User: What surface of the DUF1330 domain-containing protein from Pseudomonadota does this nanobody cover?

Target: MILKLTQDLSRGFVPWKEMYFENIARLEAIGGKLIFAGSEANDDNKMMVIMEFDSKEALQAFGGDEELKAKRAAAGALLETTVITPMSDESFY

Starting nanobody: QVQLQESGGGLVQAGGSLRLSCAVSGSISSIHVLGWYRQAPGKQREFVASIISSGSLDYRDSVKGRFTISRDNAKNTVYLQMNSLKPEDTAVYYCNALEIEKRGRLNYKVYWGQGTQVTVSS

This is the structural model for those sequences.
Amino acid sequence: MILKLTQDLSRGFVPWKEMYFENIARLEAIGGKLIFAGSEANDDNKMMVIMEFDSKEALQAFGGDEELKAKRAAAGALLETTVITPMSDESFY
Amino acid sequence: QVQLQESGGGLVQAGGSLRLSCAVSGSISSIHVLGWYRQAPGKQREFVASIISSGSLDYRDSVKGRFTISRDNAKNTVYLQMNSLKPEDTAVYYCNALEIEKRGRLNYKVYWGQGTQVTVSS
């Protein structure tokens, strides 16, 4: 399952990126994988992630990880702005 | 390339202690994050503890005050000291490493050990 996540940041992309590296093994532990992460060239507070999950259960475990949500928020992610969009089966990378 | 080998698991009574070791092959200076995860039967693998290259530590809330992560750069080894063990700590424990190259495109690789069994009897 491939998902697009967009969200706003309060502290730019670098603090989010460091939080990501500190915690990427948590994503892998539940069957998730990062394909891409970046911010907009003209607005470092607007970011996008493309993720892949092995199963619906893996996605649910990601969405339910309150400790990880707290770390994302501490790194500047404005969680109320997070939008998750399923990508089509015709996607490639 | 990095290889991870855990040891030190075993059977222990509740309230007891164990020290897990993870031998890291390769240069530990290239590793940005070292950590411990655990997996009980029928459950997903969950975070236990981590140490980043700057020395900052992180712990799962349920193990704070009971578990301590540390490393010995001279021995290329990371440790998990587990005290006041409870039956709910029973799991296979996995060592984990994140390697990052800082030049060019950001490249990273996540490594997992084969695991060591910890069993806490009541």
């Amino acid at each position: 399952m491939i998902l697009k996540l967009t969200q706003d940041l309060s502290r730019g992309f670098v603090p989010w990126k460091e939080m990501y590296f500190e915690n990427i093994a948590r994503l892998e532990a539940i069957g998730g994988k990062l394909i891409f992460a970046g911010s907009e060239a003209n607005d470092d507070n607007k970011m996008m992630v493309i993720m892949e999950f092995d199963s619906k259960e893996a996605l649910q475990a990601f969405g339910g990880d309150e400790e990880l949500k707290a770390k994302r928020a501490a790194a500047g992610a404005l969680l109320e702005t997070t939008v998750i969009t399923p990508m089509s089966d015709e996607s490639f990378y | 390339q990095v290889q991870l080998q855990e040891s030190g698991g075993g059977l222990v009574q509740a309230g007891g202690s164990l020290r897990l070791s993870c031998a890291v092959s390769g240069s530990i200076s290239s590793i940005h994050v070292l950590g411990w995860y655990r997996q009980a039967p029928g459950k997903q693998r969950e975070f236990v503890a981590s140490i980043i290259s700057s020395g900052s530590l992180d712990y799962r809330d349920s193990v704070k005050g009971r578990f301590t992560i540390s490393r010995d750069n001279a021995k290329n080894t990371v440790y998990l000291q587990m005290n006041s063990l409870k039956p709910e700590d029973t799991a296979v424990y996995y060592c984990n490493a994140l390697e990052i190259e800082k030049r060019g495109r950001l490249n990273y690789k996540v490594y997992w050990g084969q695991g060591t069994q910890v069993t806490v009897s009541s």

Model: It covers a mostly helical face. The target's Phe21, Ile24 and Ala25 form a hydrophobic patch bordered by its Glu18, Glu22, Arg26 and Glu28, with its Glu67 and Lys71 to one side. The nanobody meets this face with both CDR loops and framework. Numbering is sequential along each chain, not an antibody scheme.

All structures and outcomes here come from computer predictions, not laboratory measurements. Each mutant is compared with the parent sequence, the best design up to that point.

User: What does N96S/L98R/L106T do?

Model: It is strongly disfavored by the calculation, and no reliable pose emerges. In the parent's CDR3, Asn96 only grazes target Ala25, but Leu98 rests on target Phe21 and Ile24, and Leu106 on that same Phe21. Bringing charged and polar groups to this hydrophobic patch may be costly, though the substitutions cannot be judged separately.

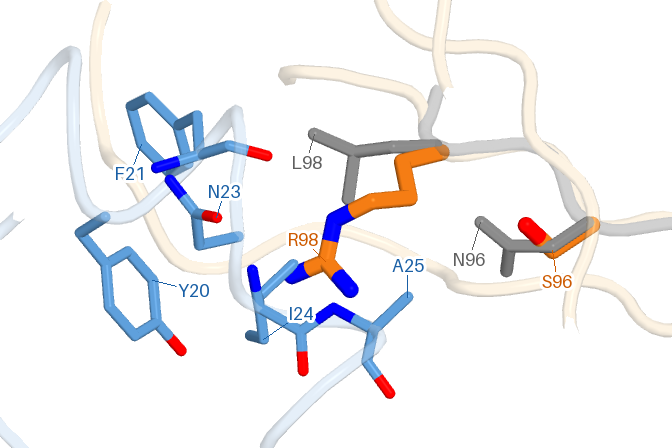
L98R and N96S overlaid on the parent pose near target Phe21, Ile24 and Ala25, with old side chains gray, new ones orange and target residues blue. Here and below, any dashes link polar atoms that lie close in one sampled model; the description keeps to bonds found in a majority of the models.

User: And N96V/L98M/V110A?

Model: The calculation strongly disfavors this too, giving no dependable complex. All the new side chains are nonpolar, but alanine is shorter than CDR3 Val110, which lies against target Ile24 and Glu28. Lost packing there is one possible cause.

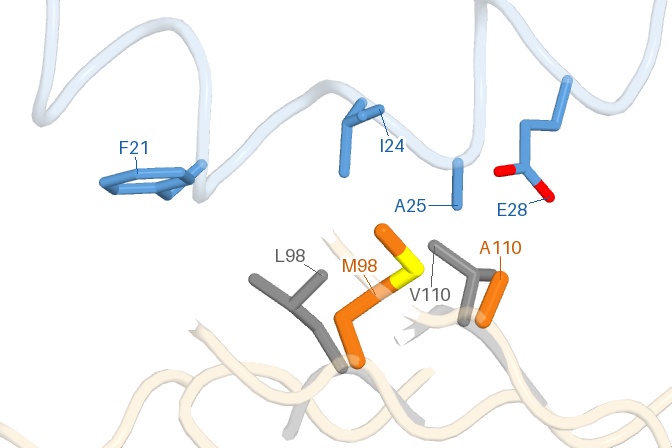
L98M and V110A overlaid on the parent pose near target Phe21, Ile24 and Glu28.

User: How does D58S/V110P fare?

Model: It is heavily disfavored, and its placement is uncertain. Serine cannot reproduce the salt bridge from CDR2 Asp58 to target Lys71, while proline could distort the binder's backbone at 110. Either might be responsible.

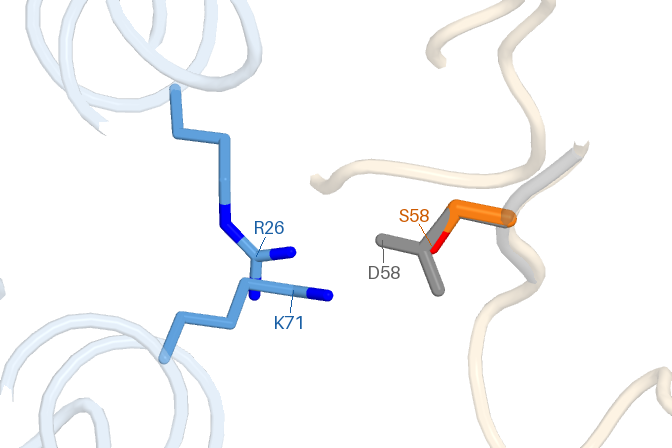
D58S overlaid on the parent pose near target Arg26 and Lys71.

User: What about V33Y/I52V/L106F?

Model: This mutant is strongly disfavored, with no trustworthy pose. CDR1 Val33 only brushes target Phe21 and Glu22, CDR2 Ile52 leans on that glutamate, and binder Leu106 on the phenylalanine. The new rings may crowd the site while valine shortens an existing contact.

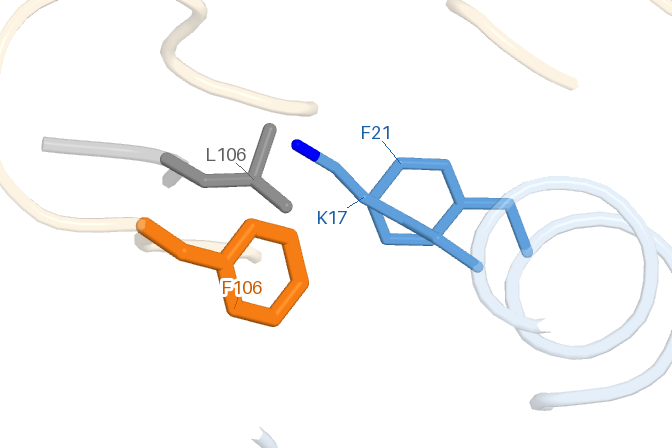
L106F near target Lys17 and Phe21.

User: What happens with H32Y?

Model: The calculation is indifferent, so the parent sequence stays. CDR1 His32 hydrogen-bonds to target Glu18, whereas tyrosine lies against target Phe21. The polar and aromatic contacts appear to be an even trade.

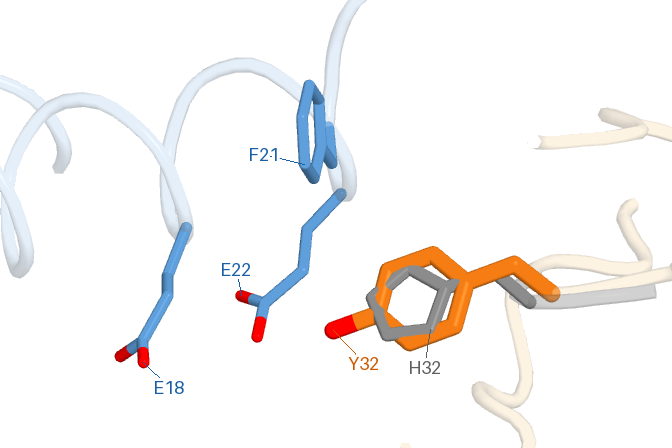
H32Y near target Glu18, Phe21 and Glu22.

User: And L98M?

Model: It is neither favored nor disfavored, and is not kept. Methionine covers target Phe21 and Ile24 as leucine does, suggesting that either hydrophobic chain serves. This substitution alone therefore does not account for the N96V/L98M/V110A result.

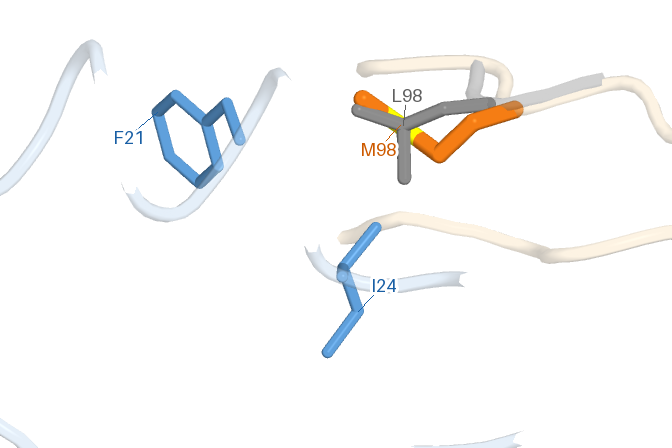
L98M near target Phe21 and Ile24.

User: What does G104S do?

Model: It is strongly favored by the calculation and becomes the parent sequence. Neither glycine nor serine at this CDR3 position keeps a steady contact with the target, but the surroundings shift. Binder Arg103 gains a salt bridge to target Glu18, and both it and binder His32 settle against target Phe21.

Meanwhile, binder Arg45 leaves target Ala29, binder Leu98 leaves target Phe21, and binder Tyr108 loses its hydrogen bond to target Tyr20. Replacing a flexible glycine may steer the loop toward a better-fitting shape.

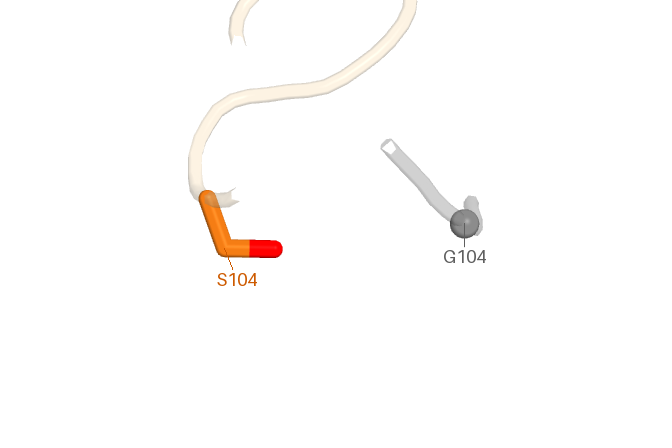
G104S with the earlier binder overlaid on the new pose, and no target residue close enough to draw.

User: How about I52V/D58E/Y108R?

Model: The calculation disfavors it by a wide margin and finds no convincing pose. The parent's CDR3 Tyr108 rests on target Ile24 and Glu28 and hydrogen-bonds to the latter, a dual role that arginine may fill poorly. The binder's contacts from 52 to target Glu22 and from 58 to target Lys71 could also suffer from the altered side-chain lengths.

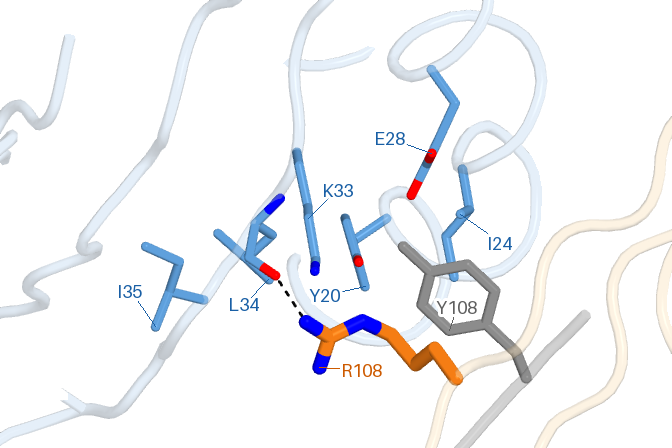
Y108R near target Tyr20, Ile24 and Glu28.

User: And N96M/L106Q/V110E?

Model: This is also strongly disfavored, without a reliable complex. Binder Leu106 lies on target Tyr20 and Phe21 in the parent, and glutamine is more polar. Binder Val110 skims target Ile24, Ala25 and Glu28, so a glutamate there might be repelled. Neither explanation is tested separately.

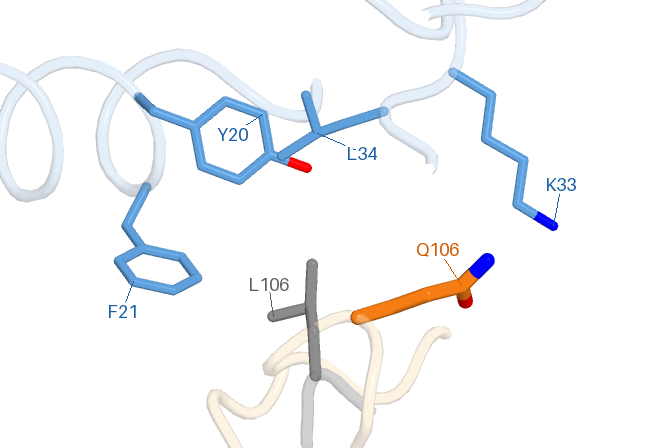
L106Q near target Tyr20 and Phe21.

User: What does H32Y/V110L give?

Model: The calculation favors it, and both substitutions enter the parent sequence. Binder Tyr32 keeps histidine's contact with target Phe21 and adds target Glu22. Binder Leu110 packs against target Ala25 and Glu28, which valine only skims. The longer chain plausibly fills a gap, but H32Y's neutral result comes from a different parent, so the credit stays shared.

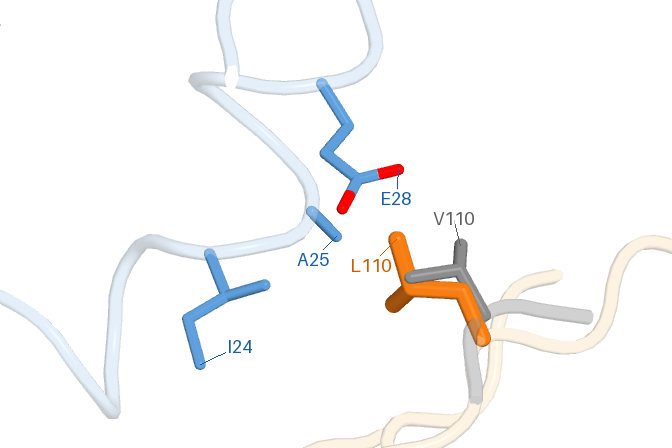
V110L near target Ile24, Ala25 and Glu28.

User: What about L106G?

Model: It comes out level with the parent sequence, which is retained. Leucine's packing on target Tyr20 and Phe21 dwindles to a faint touch on the latter, and binder Tyr32 slips off target Glu22. The leucine apparently contributes less than its contacts suggest.

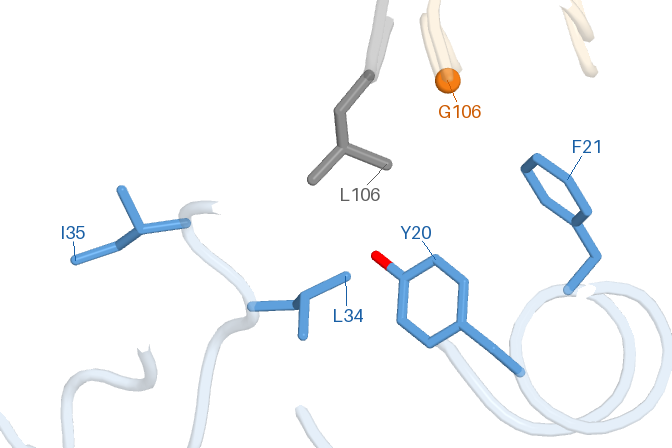
L106G near target Tyr20, Phe21, Leu34 and Ile35.

User: And Y32H/L106F?

Model: That pair is strongly disfavored by the calculation. Binder His32 trades tyrosine's packing on target Phe21 and Glu22 for a hydrogen bond to target Glu18, and binder Phe106 finds no stable contact. Binder Tyr108 stops packing against target Glu28, although binder Leu98 regains target Phe21 and binder Trp112 meets target Ala25. Since position 106 can lose its side chain without penalty, the reversion at 32 or a poorly accommodated ring seems likelier to matter than the missing leucine.

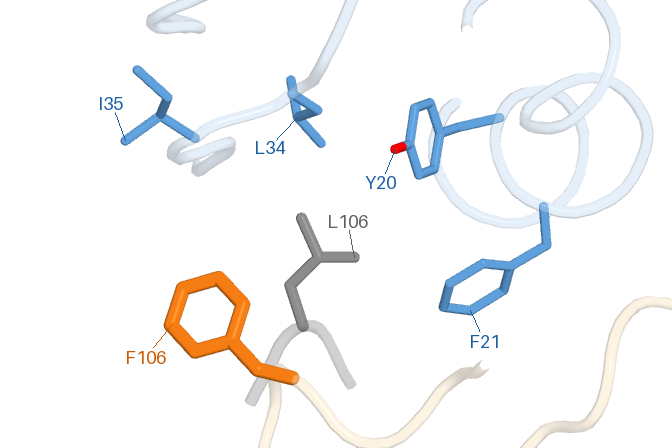
L106F near target Tyr20, Phe21, Leu34 and Ile35.

User: How does I52L compare?

Model: The calculation shows no real preference, leaving the parent sequence unchanged. Leucine lies against target Glu22 as isoleucine does, and binder Tyr32 picks up a hydrogen bond to target Glu18. The two isomers seem interchangeable here.

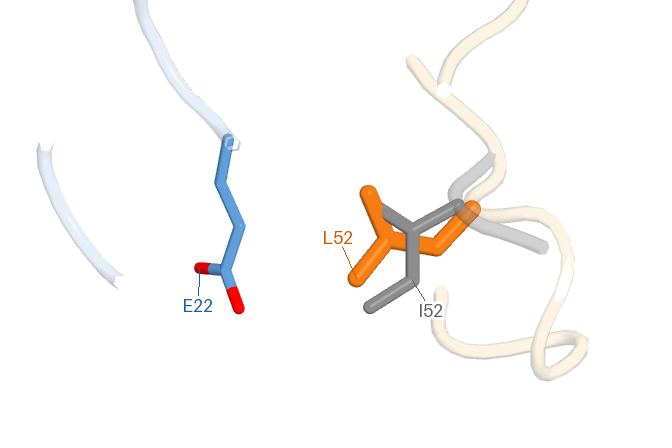
I52L near target Glu22.

User: What happens with Y32W/D58N/N96S?

Model: It is sharply disfavored. Binder Trp32 still covers target Phe21 and Glu22, binder Ser96 grazes target Ala25 as asparagine does, and binder Trp112 gains target Ala29. At binder position 58, the salt bridge to target Lys71 becomes a hydrogen bond. The lost charge or the bulkier ring at 32 could explain the drop.

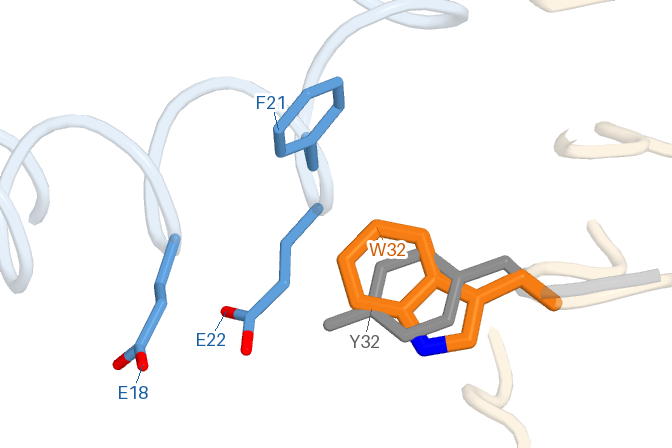
Y32W near target Glu18, Phe21 and Glu22.

User: And I52L/N96S/L106G?

Model: This combination is favored by the calculation and becomes the parent sequence. Binder Leu52 stays on target Glu22, binder Ser96 remains at the fringe of target Ala25, and binder Gly106 gives up most of leucine's contact with target Tyr20 and Phe21. Framework Trp112 gains packing on target Ala29.

These contacts do not clearly explain the gain. I52L and L106G are each neutral alone, so it may come from N96S or from the combination.

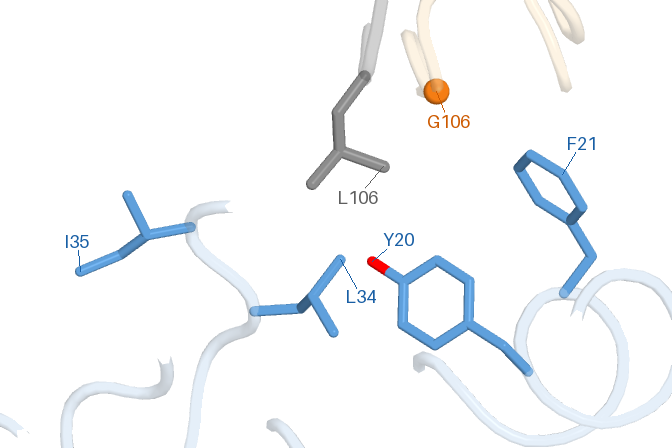
L106G near target Tyr20, Phe21, Leu34 and Ile35.

User: What about D58W/S104W/L110W?

Model: The calculation strongly disfavors it and cannot place it with confidence. Binder Asp58 loses the charge that pairs with target Lys71. Bulky rings also replace binder Ser104, which just reaches target Lys17, and binder Leu110, which sits on target Ala25 and Glu28. Crowding is a reasonable guess.

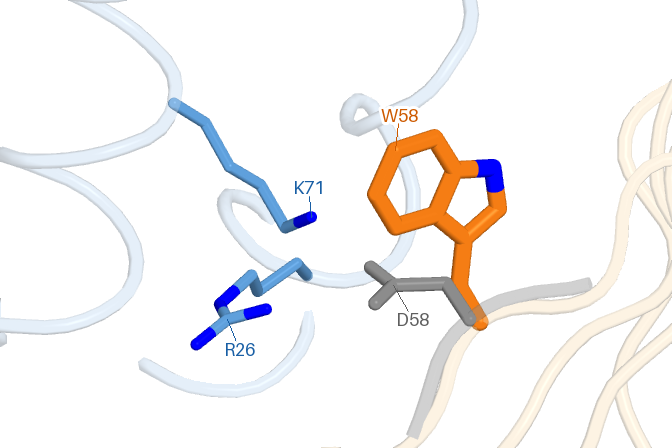
D58W overlaid on the parent pose near target Arg26 and Lys71.

User: How does S104A fare?

Model: It is essentially a tie, so serine stays. Alanine likewise only brushes target Lys17. Binder Arg103 gains a backbone hydrogen bond with that lysine, while binder Val33 comes off target Glu22. The serine hydroxyl looks dispensable, consistent with an effect on loop shape.

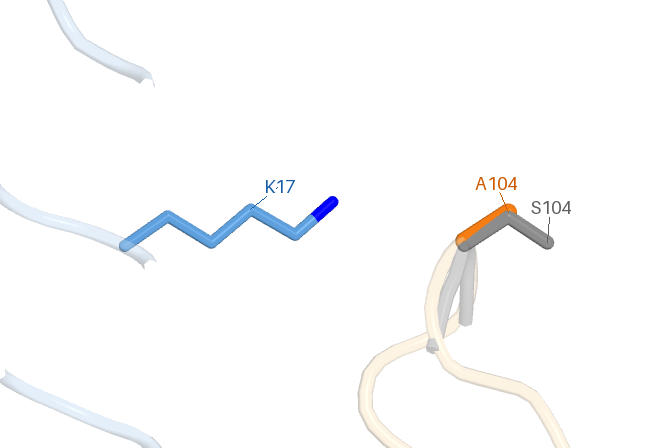
S104A near target Lys17.

User: And V33K/L52K?

Model: It is heavily disfavored, with no credible pose. Binder Val33 and Leu52 both rest against target Glu22 in the parent. Lysines might seem a good match for an acid, but nonpolar packing along its side chain may matter more, and neighboring positive charges could repel each other.

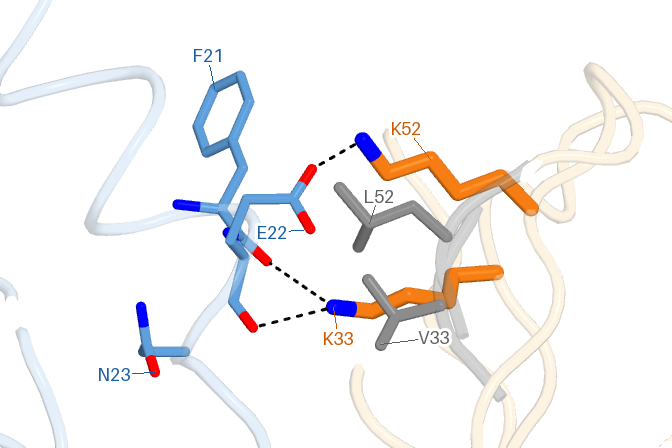
V33K and L52K near target Phe21, Glu22 and Asn23.

User: What does Y32W do?

Model: It is strongly disfavored by the calculation. Tyrosine sits against target Phe21, whereas tryptophan only skims target Glu18, Phe21 and Glu22, and binder Val33 loses its packing on that Glu22. The larger ring probably fits poorly, which may also contribute to the Y32W/D58N/N96S result.

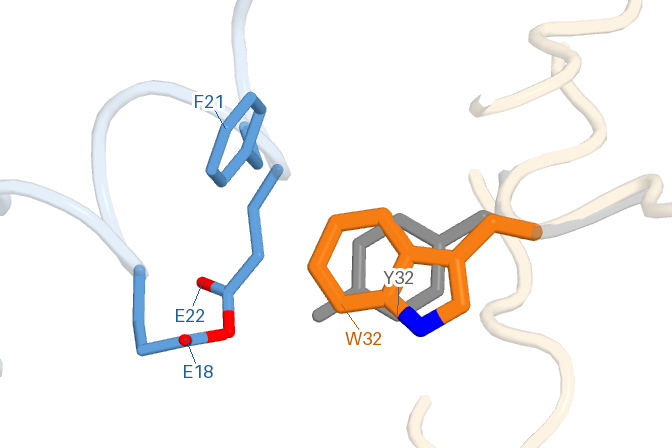
Y32W near target Glu18, Phe21 and Glu22.

User: Which design is best overall?

Model: The one carrying H32Y/I52L/N96S/G104S/L106G/V110L. The calculation strongly favors it over the starting nanobody and models its interface with confidence.

Final sequence: QVQLQESGGGLVQAGGSLRLSCAVSGSISSIYVLGWYRQAPGKQREFVASILSSGSLDYRDSVKGRFTISRDNAKNTVYLQMNSLKPEDTAVYYCSALEIEKRSRGNYKLYWGQGTQVTVSS

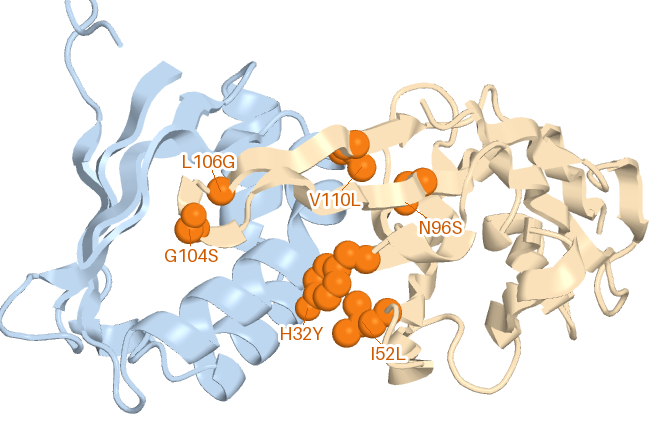
The final complex, with the target pale blue, the binder pale orange and side chains that differ from the start as orange spheres.

User: What does this target want from a binder?

Model: The predictions favor close-fitting cover for the hydrophobic patch. Binder Tyr32, Ile100 and Arg103 surround target Phe21. Binder Leu98 and Tyr108 cover target Ile24, with that tyrosine also hydrogen-bonding to target Glu28. Binder Leu110 lies on target Ala25 and Glu28, and binder Val33 and Leu52 on target Glu22. Methionine at 98 and isoleucine at 52 are tolerated in earlier parents.

Within CDR3, the predictions favor a small non-glycine residue at 104, serine or alanine, while 106 needs no side chain. Keeping binder Asp58 opposite target Lys71 looks prudent, though it is never replaced alone. Framework Tyr37, Gln44, Arg45, Phe47 and Trp112 cover the target from Ala25 to Ile30, and framework Asp61 touches target Glu67 despite their like charges, but none of these is varied.

The clearest thing to avoid is tryptophan at binder position 32. Charged residues at 33, 52, 98 or 110, arginine at 108, phenylalanine at 106, and alanine, proline or tryptophan at 110 also appear in disfavored mutants, though only alongside other substitutions, so the predictions argue against them less firmly.